Researcher: The target is putative regulatory protein B0H94_103155 from Salsuginibacillus: MNEKPINLGFGNMMPPGRIVSIVNSDSAPTKRLIQEARDRKMLIDVTNGRKTRSIILADSDHVILSAIQPETVAQRLHTTDEEE

The starting antibody Fv, numbered sequentially along each chain, is: VH: EVQLQESGPSLVKPSQTLSLTCSVTGDSVSSKGWSWIRKFPGNKLEYMGYINPFGVTYYHPSLKSRISITRDTSKNQYYLQLNSVTTEDTATYYCASSSFDVWGAGTTVTVSS VL: DIVLTQSPATLSVTPGDSVSLSCRASQSVRDDLHWYQQKSHESPRLLIKYADERLSGIPSRFSGSGSGTDFTLSINSVETEDFGMYFCQQVYDDPFTFGGGTKLEIK

The predicted pose of the binder on its target:
Amino acid sequence: MNEKPINLGFGNMMPPGRIVSIVNSDSAPTKRLIQEARDRKMLIDVTNGRKTRSIILADSDHVILSAIQPETVAQRLHTTDEEE
Amino acid sequence: EVQLQESGPSLVKPSQTLSLTCSVTGDSVSSKGWSWIRKFPGNKLEYMGYINPFGVTYYHPSLKSRISITRDTSKNQYYLQLNSVTTEDTATYYCASSSFDVWGAGTTVTVSS
Amino acid sequence: DIVLTQSPATLSVTPGDSVSLSCRASQSVRDDLHWYQQKSHESPRLLIKYADERLSGIPSRFSGSGSGTDFTLSINSVETEDFGMYFCQQVYDDPFTFGGGTKLEIK
């Protein structure tokens, strides 16, 4: 069970158990997903001005925008127990 | 509709601290990242740094020893503090969203004795 | 720091002309490049994000192209309200940096 936070980029740490899904920013419905979250004040943008690469859905219904590739986020979910 | 407005002094003496406020309306200061940018005489733009939704900051390396960006979620504001200013810090200061799609009107600060 | 070199420094044109403004990066910034217009006594206005994505409300006569190190802002049939300064900005790596600007002025 991975309990250590994972880095979503630039030191933005998230508990892995709160992640419901990781969505590639290139998929067709992503613009609507982002806009709906923005309209509900549930969008958290941690890209720091860089292009969004990953869209992370949290169990709190927040939508988190990250500049890290979705494969990298997924790898961090599998390896967080092995890092300091 | 998101709006940003800078406020603070227009004149600061050398060696003093420049303090500016950006008031955010139409969005929460904790929902996205917010930046400070300045424009020097001669049309040179410099990105100064940001504060993100989690309160994590980034500062331009040339300013790192003198800059602080903070926020107050209860007032929906974020702040720039620049210590030990010189005449070379004379510029128009802008607050902007980290996506750079929303900018304040800018405030001109002159550093002069 | 990534240096952005804009050319030409000044473009003098007649309304109706079509122009291209160049921005060249000292290293690849992929498509992480923005274009701004700034008129006298105004804040910068984001026109194009990520090399080619025009913002809502920006006239279709503006378009961006390029990737890597070479980027172009095109203005098809310049209008009188288009005169002013144009800046590029890279948002690929810290610190974000701006180009020196191109002044678009009436001939």

Modeller: Every structure and binding outcome here is a computed prediction, not a measurement.

Researcher: Do heavy S31->I and N52->R make the binder less effective?

Modeller: Yes, predicted binding falls. Heavy S31 grazed target L43, I44 and D45, and heavy N52 hydrogen-bonded to target N12. The variant has no reliable pose. Arginine may be too bulky there, but either mutation could be responsible.

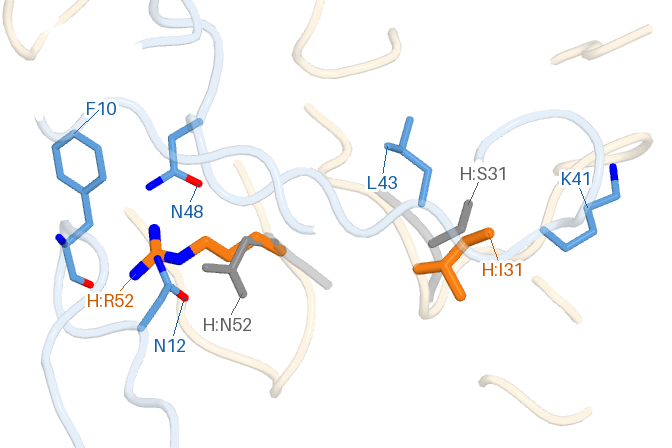
Heavy S31->I and N52->R overlaid on the parent's pose near target N12 and L43, with old side chains gray, new ones orange and target residues blue. Only one of the repeated predictions is pictured each time, with dashes for its possible hydrogen bonds; the description keeps to bonds found in a majority of the models.

Researcher: Is the variant with heavy S31->W, heavy V56->G and light F96->Y a weaker or stronger partner?

Modeller: Weaker, the predictions suggest. Light F96 rested against target G49 and R50, while both heavy residues made only glancing contacts. With the new placement uncertain, I can't single out a cause.

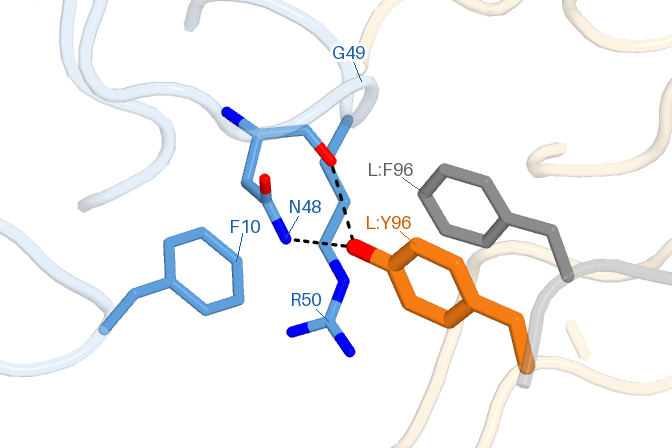
Light F96->Y beside target N48, G49 and R50.

Researcher: How is binding affected by heavy S31->W, heavy Y58->D and light Y92->H?

Modeller: Positively, in the model, so this becomes the parent. Heavy W31 lies against target R38, L43 and D45, with a backbone hydrogen bond to D45, and heavy D27 gains a salt bridge to R38. Heavy 58 has no steady contact either way, and light 92 loses its backbone bond to target R50. The broad tryptophan ring plausibly covers surface that serine couldn't, though its contribution isn't isolated.

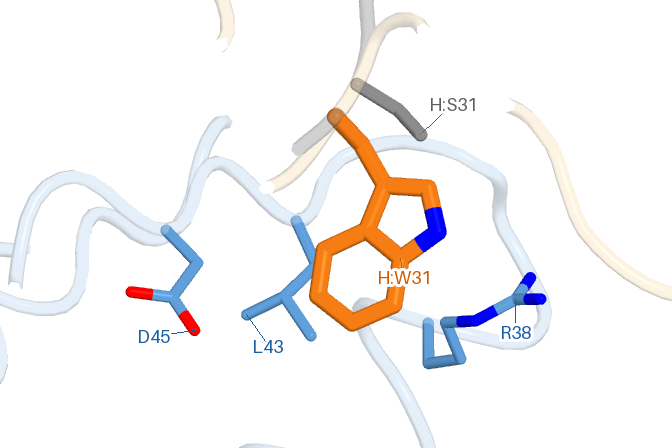
Heavy S31->W beside target R38, L43 and D45.

Researcher: Should heavy G26->D with D27->Q be avoided?

Modeller: Yes, predicted binding drops sharply, leaving no trustworthy pose. Glutamine lacks the charge behind heavy D27's salt bridge to target R38. An acid next door apparently can't substitute, or the loop may need its flexible glycine.

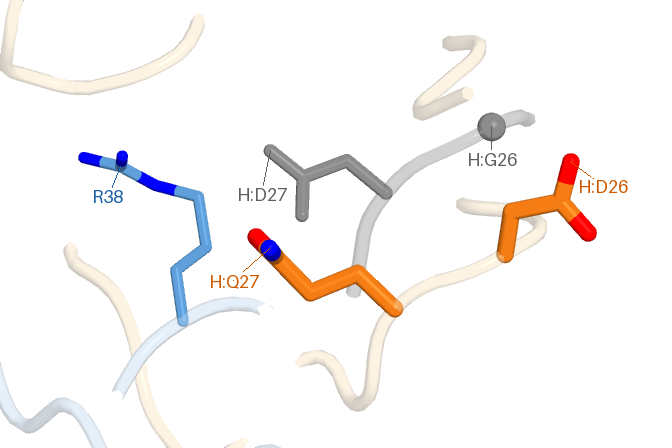
Heavy G26->D and D27->Q near target R38.

Researcher: Do heavy P53->L and light Y50->W weaken the binder?

Modeller: No, it's predicted to be about equally effective, and the parent stays. Proline contacted target I44, D45 and V46; leucine keeps only I44, and the heavy chain's contacts with target R38 and L43 lapse. Light W50 covers target R50 as well as K51, though without tyrosine's backbone bond. Gains and losses may cancel.

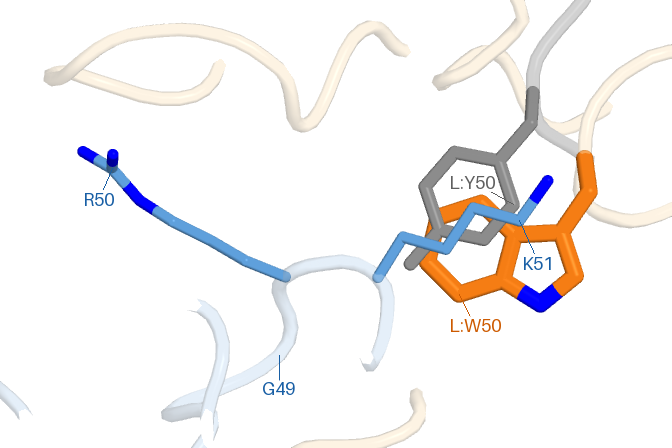
Light Y50->W beside target G49, R50 and K51.

Researcher: Do light D31->L and E53->I give a weaker or stronger partner?

Modeller: Much weaker, by prediction, with no dependable pose. Both acids formed salt bridges with target K51. Hydrophobic replacements probably leave that positive charge unpartnered.

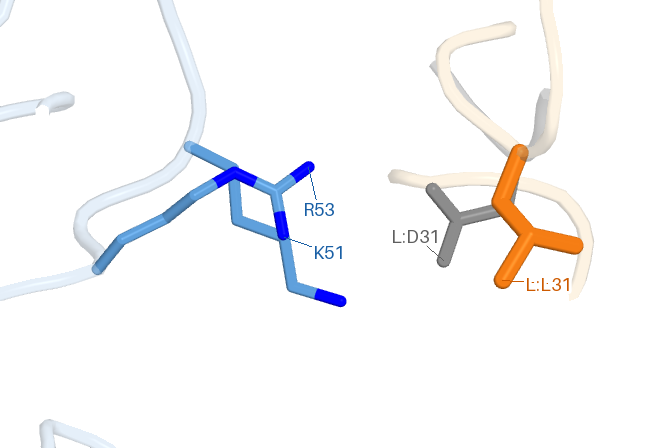
Light D31->L overlaid on the parent's pose near target K51 and R53.

Researcher: What do heavy F54->Y and light Y50->D do to binding?

Modeller: They hurt it badly in the model, and the placement becomes uncertain. Heavy F54 nestled against target N12, I44 and V46, where an added hydroxyl may not fit. Light Y50 lay along target K51 and bonded to its backbone, which short aspartate may be unable to do.

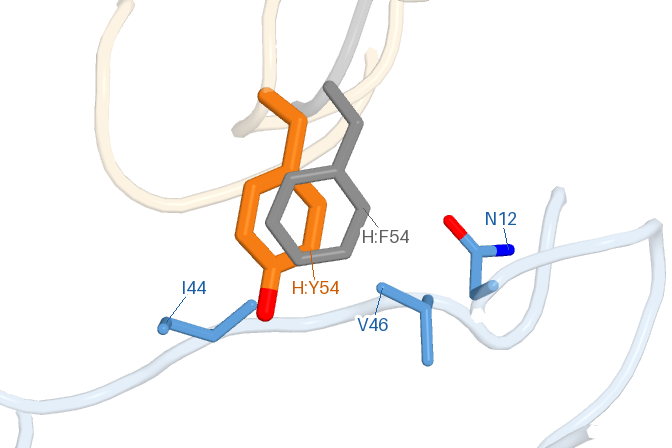
Heavy F54->Y beside target N12, I44 and V46.

Researcher: Should I steer clear of light D32->W with Y50->E?

Modeller: Yes, expected binding falls steeply, with no convincing pose. Light D32 only brushed target K51 and R53, but tryptophan could crowd that positive patch. Glutamate suits K51's charge yet sacrifices the ring lying against it.

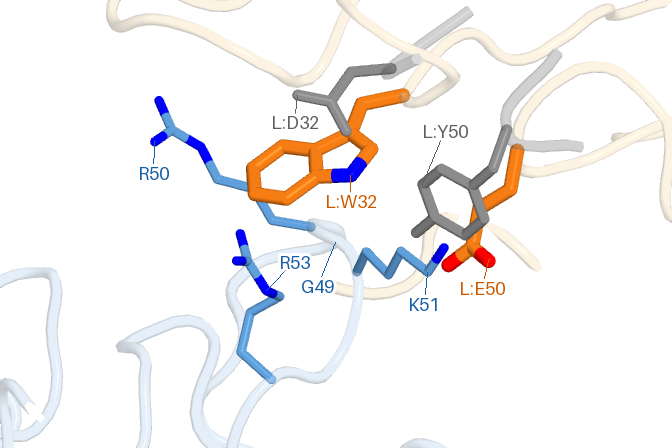
Light D32->W and Y50->E near target R50, K51 and R53.

Researcher: Do light Y50->M and H92->L make it less effective?

Modeller: Yes, far less, as modelled, and no pose is reliable. Light H92 only grazed target R50, whereas light Y50 engaged target K51. Aspartate, glutamate and methionine at light 50 all accompany large losses while tryptophan doesn't, suggesting a ring matters, though each came with another mutation.

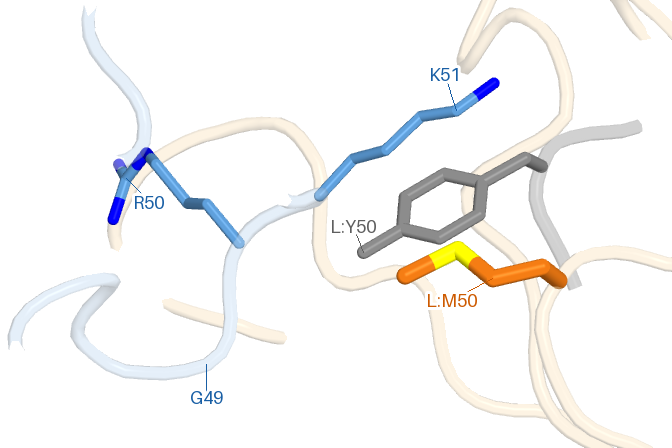
Light Y50->M beside target G49, R50 and K51.

Researcher: Is heavy N52->G a weaker or stronger partner?

Modeller: Stronger, the model says, and it becomes the parent. The hydrogen bond from heavy 52 to target N12 disappears, as does heavy Y50's to target N48, so contacts don't explain the gain. Glycine may relieve crowding or strain in CDR-H2, which would also fit the earlier loss with arginine.

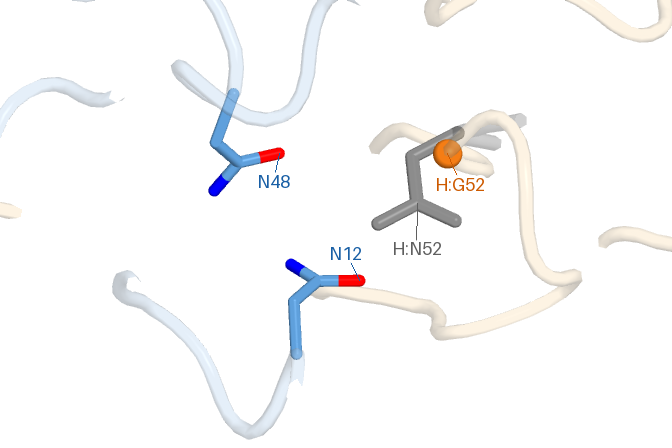
Heavy N52->G near target N12 and N48.

Researcher: How is binding affected by heavy D58->R and light D94->E?

Modeller: Hardly at all, by prediction, so the parent stands. In it, heavy D58 hydrogen-bonds to target N48 and light D94 forms a salt bridge with target R50. Both replacements lean on target F10 instead, perhaps an even trade of polar bonds for packing.

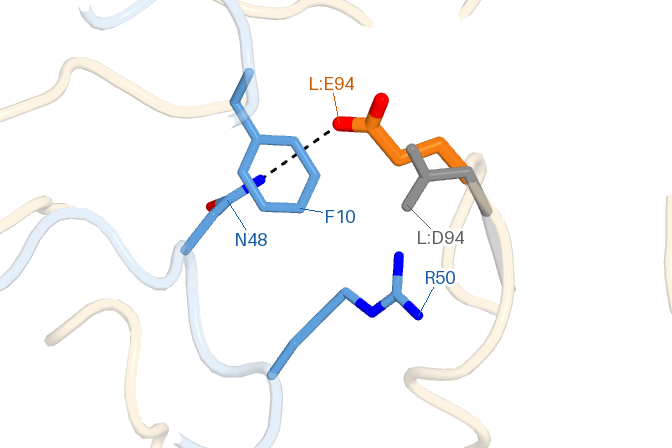
Light D94->E near target F10, N48 and R50.

Researcher: Should heavy V56->I with light F96->Y be avoided?

Modeller: No, they boost predicted binding and are carried forward. Heavy I56 skims target F10, G11 and N12 just as valine did. Light Y96 keeps the ring against target R50 and adds hydrogen bonds to R50 and the N48 backbone, making its hydroxyl the likelier contributor.

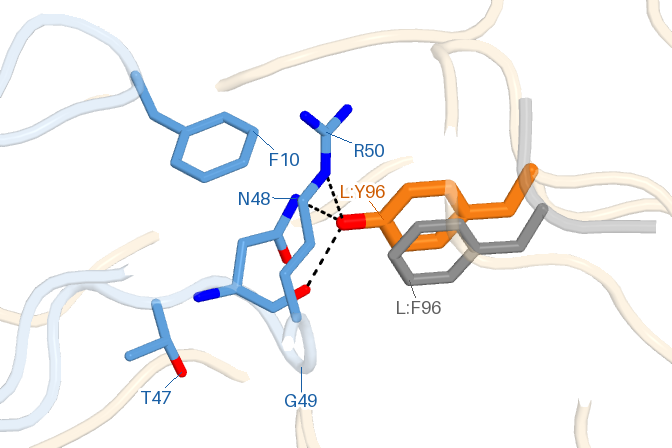
Light F96->Y beside target N48, G49 and R50.

Researcher: Do heavy I56->G and light D94->S reduce its effectiveness?

Modeller: No, it's predicted to be more effective, giving a new parent. Heavy Y50 and the backbones of heavy F54 and G56 now hydrogen-bond to target N12, and F54 reaches target I64. Removing a side chain may let the loop settle closer. The gain comes despite losing light D94's salt bridge to target R50 and the heavy chain's contacts with target R38 and L43.

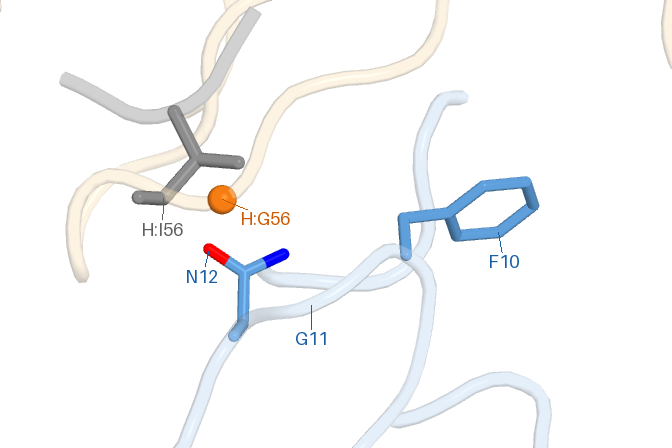
Heavy I56->G beside target F10, G11 and N12.

Researcher: Are heavy K32->R, heavy F54->V and light H92->K together weaker or stronger?

Modeller: Far weaker, the predictions indicate, with no credible pose. Heavy K32 only brushed target D45, but valine probably can't span target N12, I44, V46 and I64 as heavy F54 did. Light H92 had a backbone bond to target R50, which could repel a lysine.

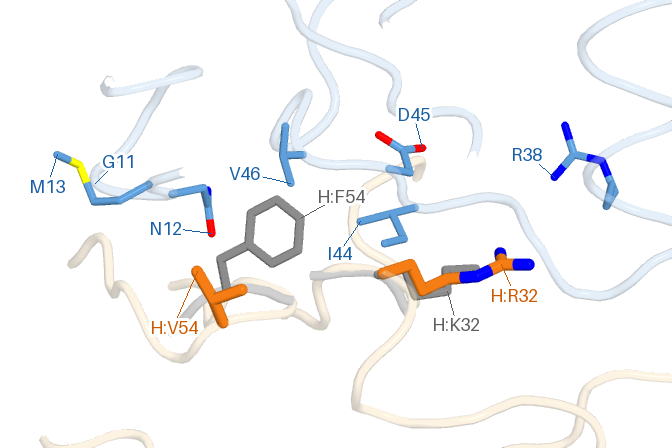
Heavy K32->R and F54->V near target N12, I44, D45 and V46.

Researcher: How does binding respond to heavy V29->I and light D93->N?

Modeller: Positively, in the model, and both are kept. Neither new residue steadily contacts the target, and light 93 loses its faint touch on target R50. However, heavy D27 regains target R38, and heavy W31 regains R38 and L43. Isoleucine may support CDR-H1 from within, but that's an inference.

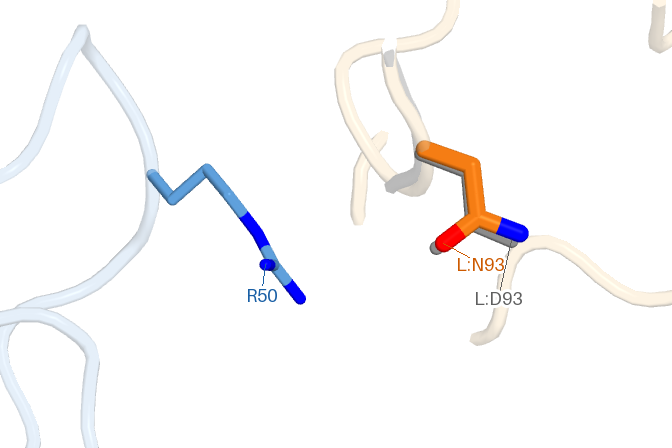
Light D93->N near target R50.

Researcher: Should heavy P53->R be avoided?

Modeller: Yes, predicted binding drops greatly, and the pose is uncertain. Proline sat against target I44, D45 and V46. Since leucine was tolerated alongside light W50, this largely hydrophobic spot probably disfavors a long, charged side chain.

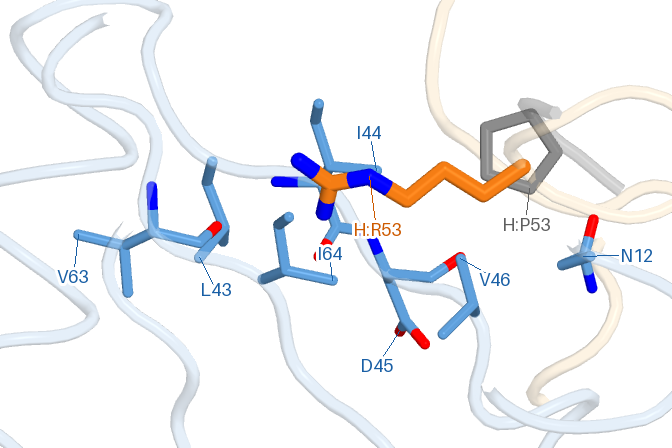
Heavy P53->R overlaid on the parent's pose near target I44, D45 and V46.

Researcher: Which design comes out best?

Modeller: The round 15 design, with a confidently modelled interface and far better predicted binding than the start: VH: EVQLQESGPSLVKPSQTLSLTCSVTGDSISWKGWSWIRKFPGNKLEYMGYIGPFGGTDYHPSLKSRISITRDTSKNQYYLQLNSVTTEDTATYYCASSSFDVWGAGTTVTVSS VL: DIVLTQSPATLSVTPGDSVSLSCRASQSVRDDLHWYQQKSHESPRLLIKYADERLSGIPSRFSGSGSGTDFTLSINSVETEDFGMYFCQQVHNSPYTFGGGTKLEIK

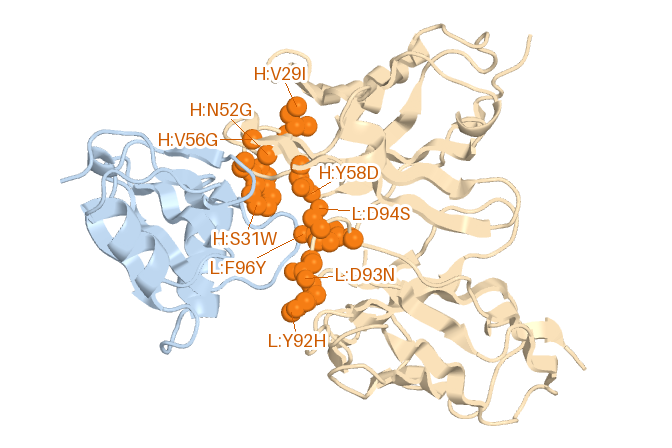
The final complex, target pale blue and binder pale orange, with side chains that differ from the start as orange spheres.

Researcher: What does this target want from a binder?

Modeller: On the heavy chain, the predictions favor an acid at 27 for target R38, tryptophan at 31 over target R38 and L43 to D45, and nonpolar P53 and F54 against target I44 and V46. Glycines at 52 and 56 appear to help CDR-H2 approach target N12.

On the light chain, they favor acid near target K51, notably D31, an aromatic ring at 50, and tyrosine at 96 bonding to the target N48 backbone. The salt bridge from light 94 seems dispensable.

They disfavor arginine at heavy 53 and, judging from combined mutations, replacing heavy F54 or removing the acids facing target R38 and K51. Context matters too: heavy W31, heavy G56 and light Y96 lower predicted binding together in round 2, yet all three appear in the best design.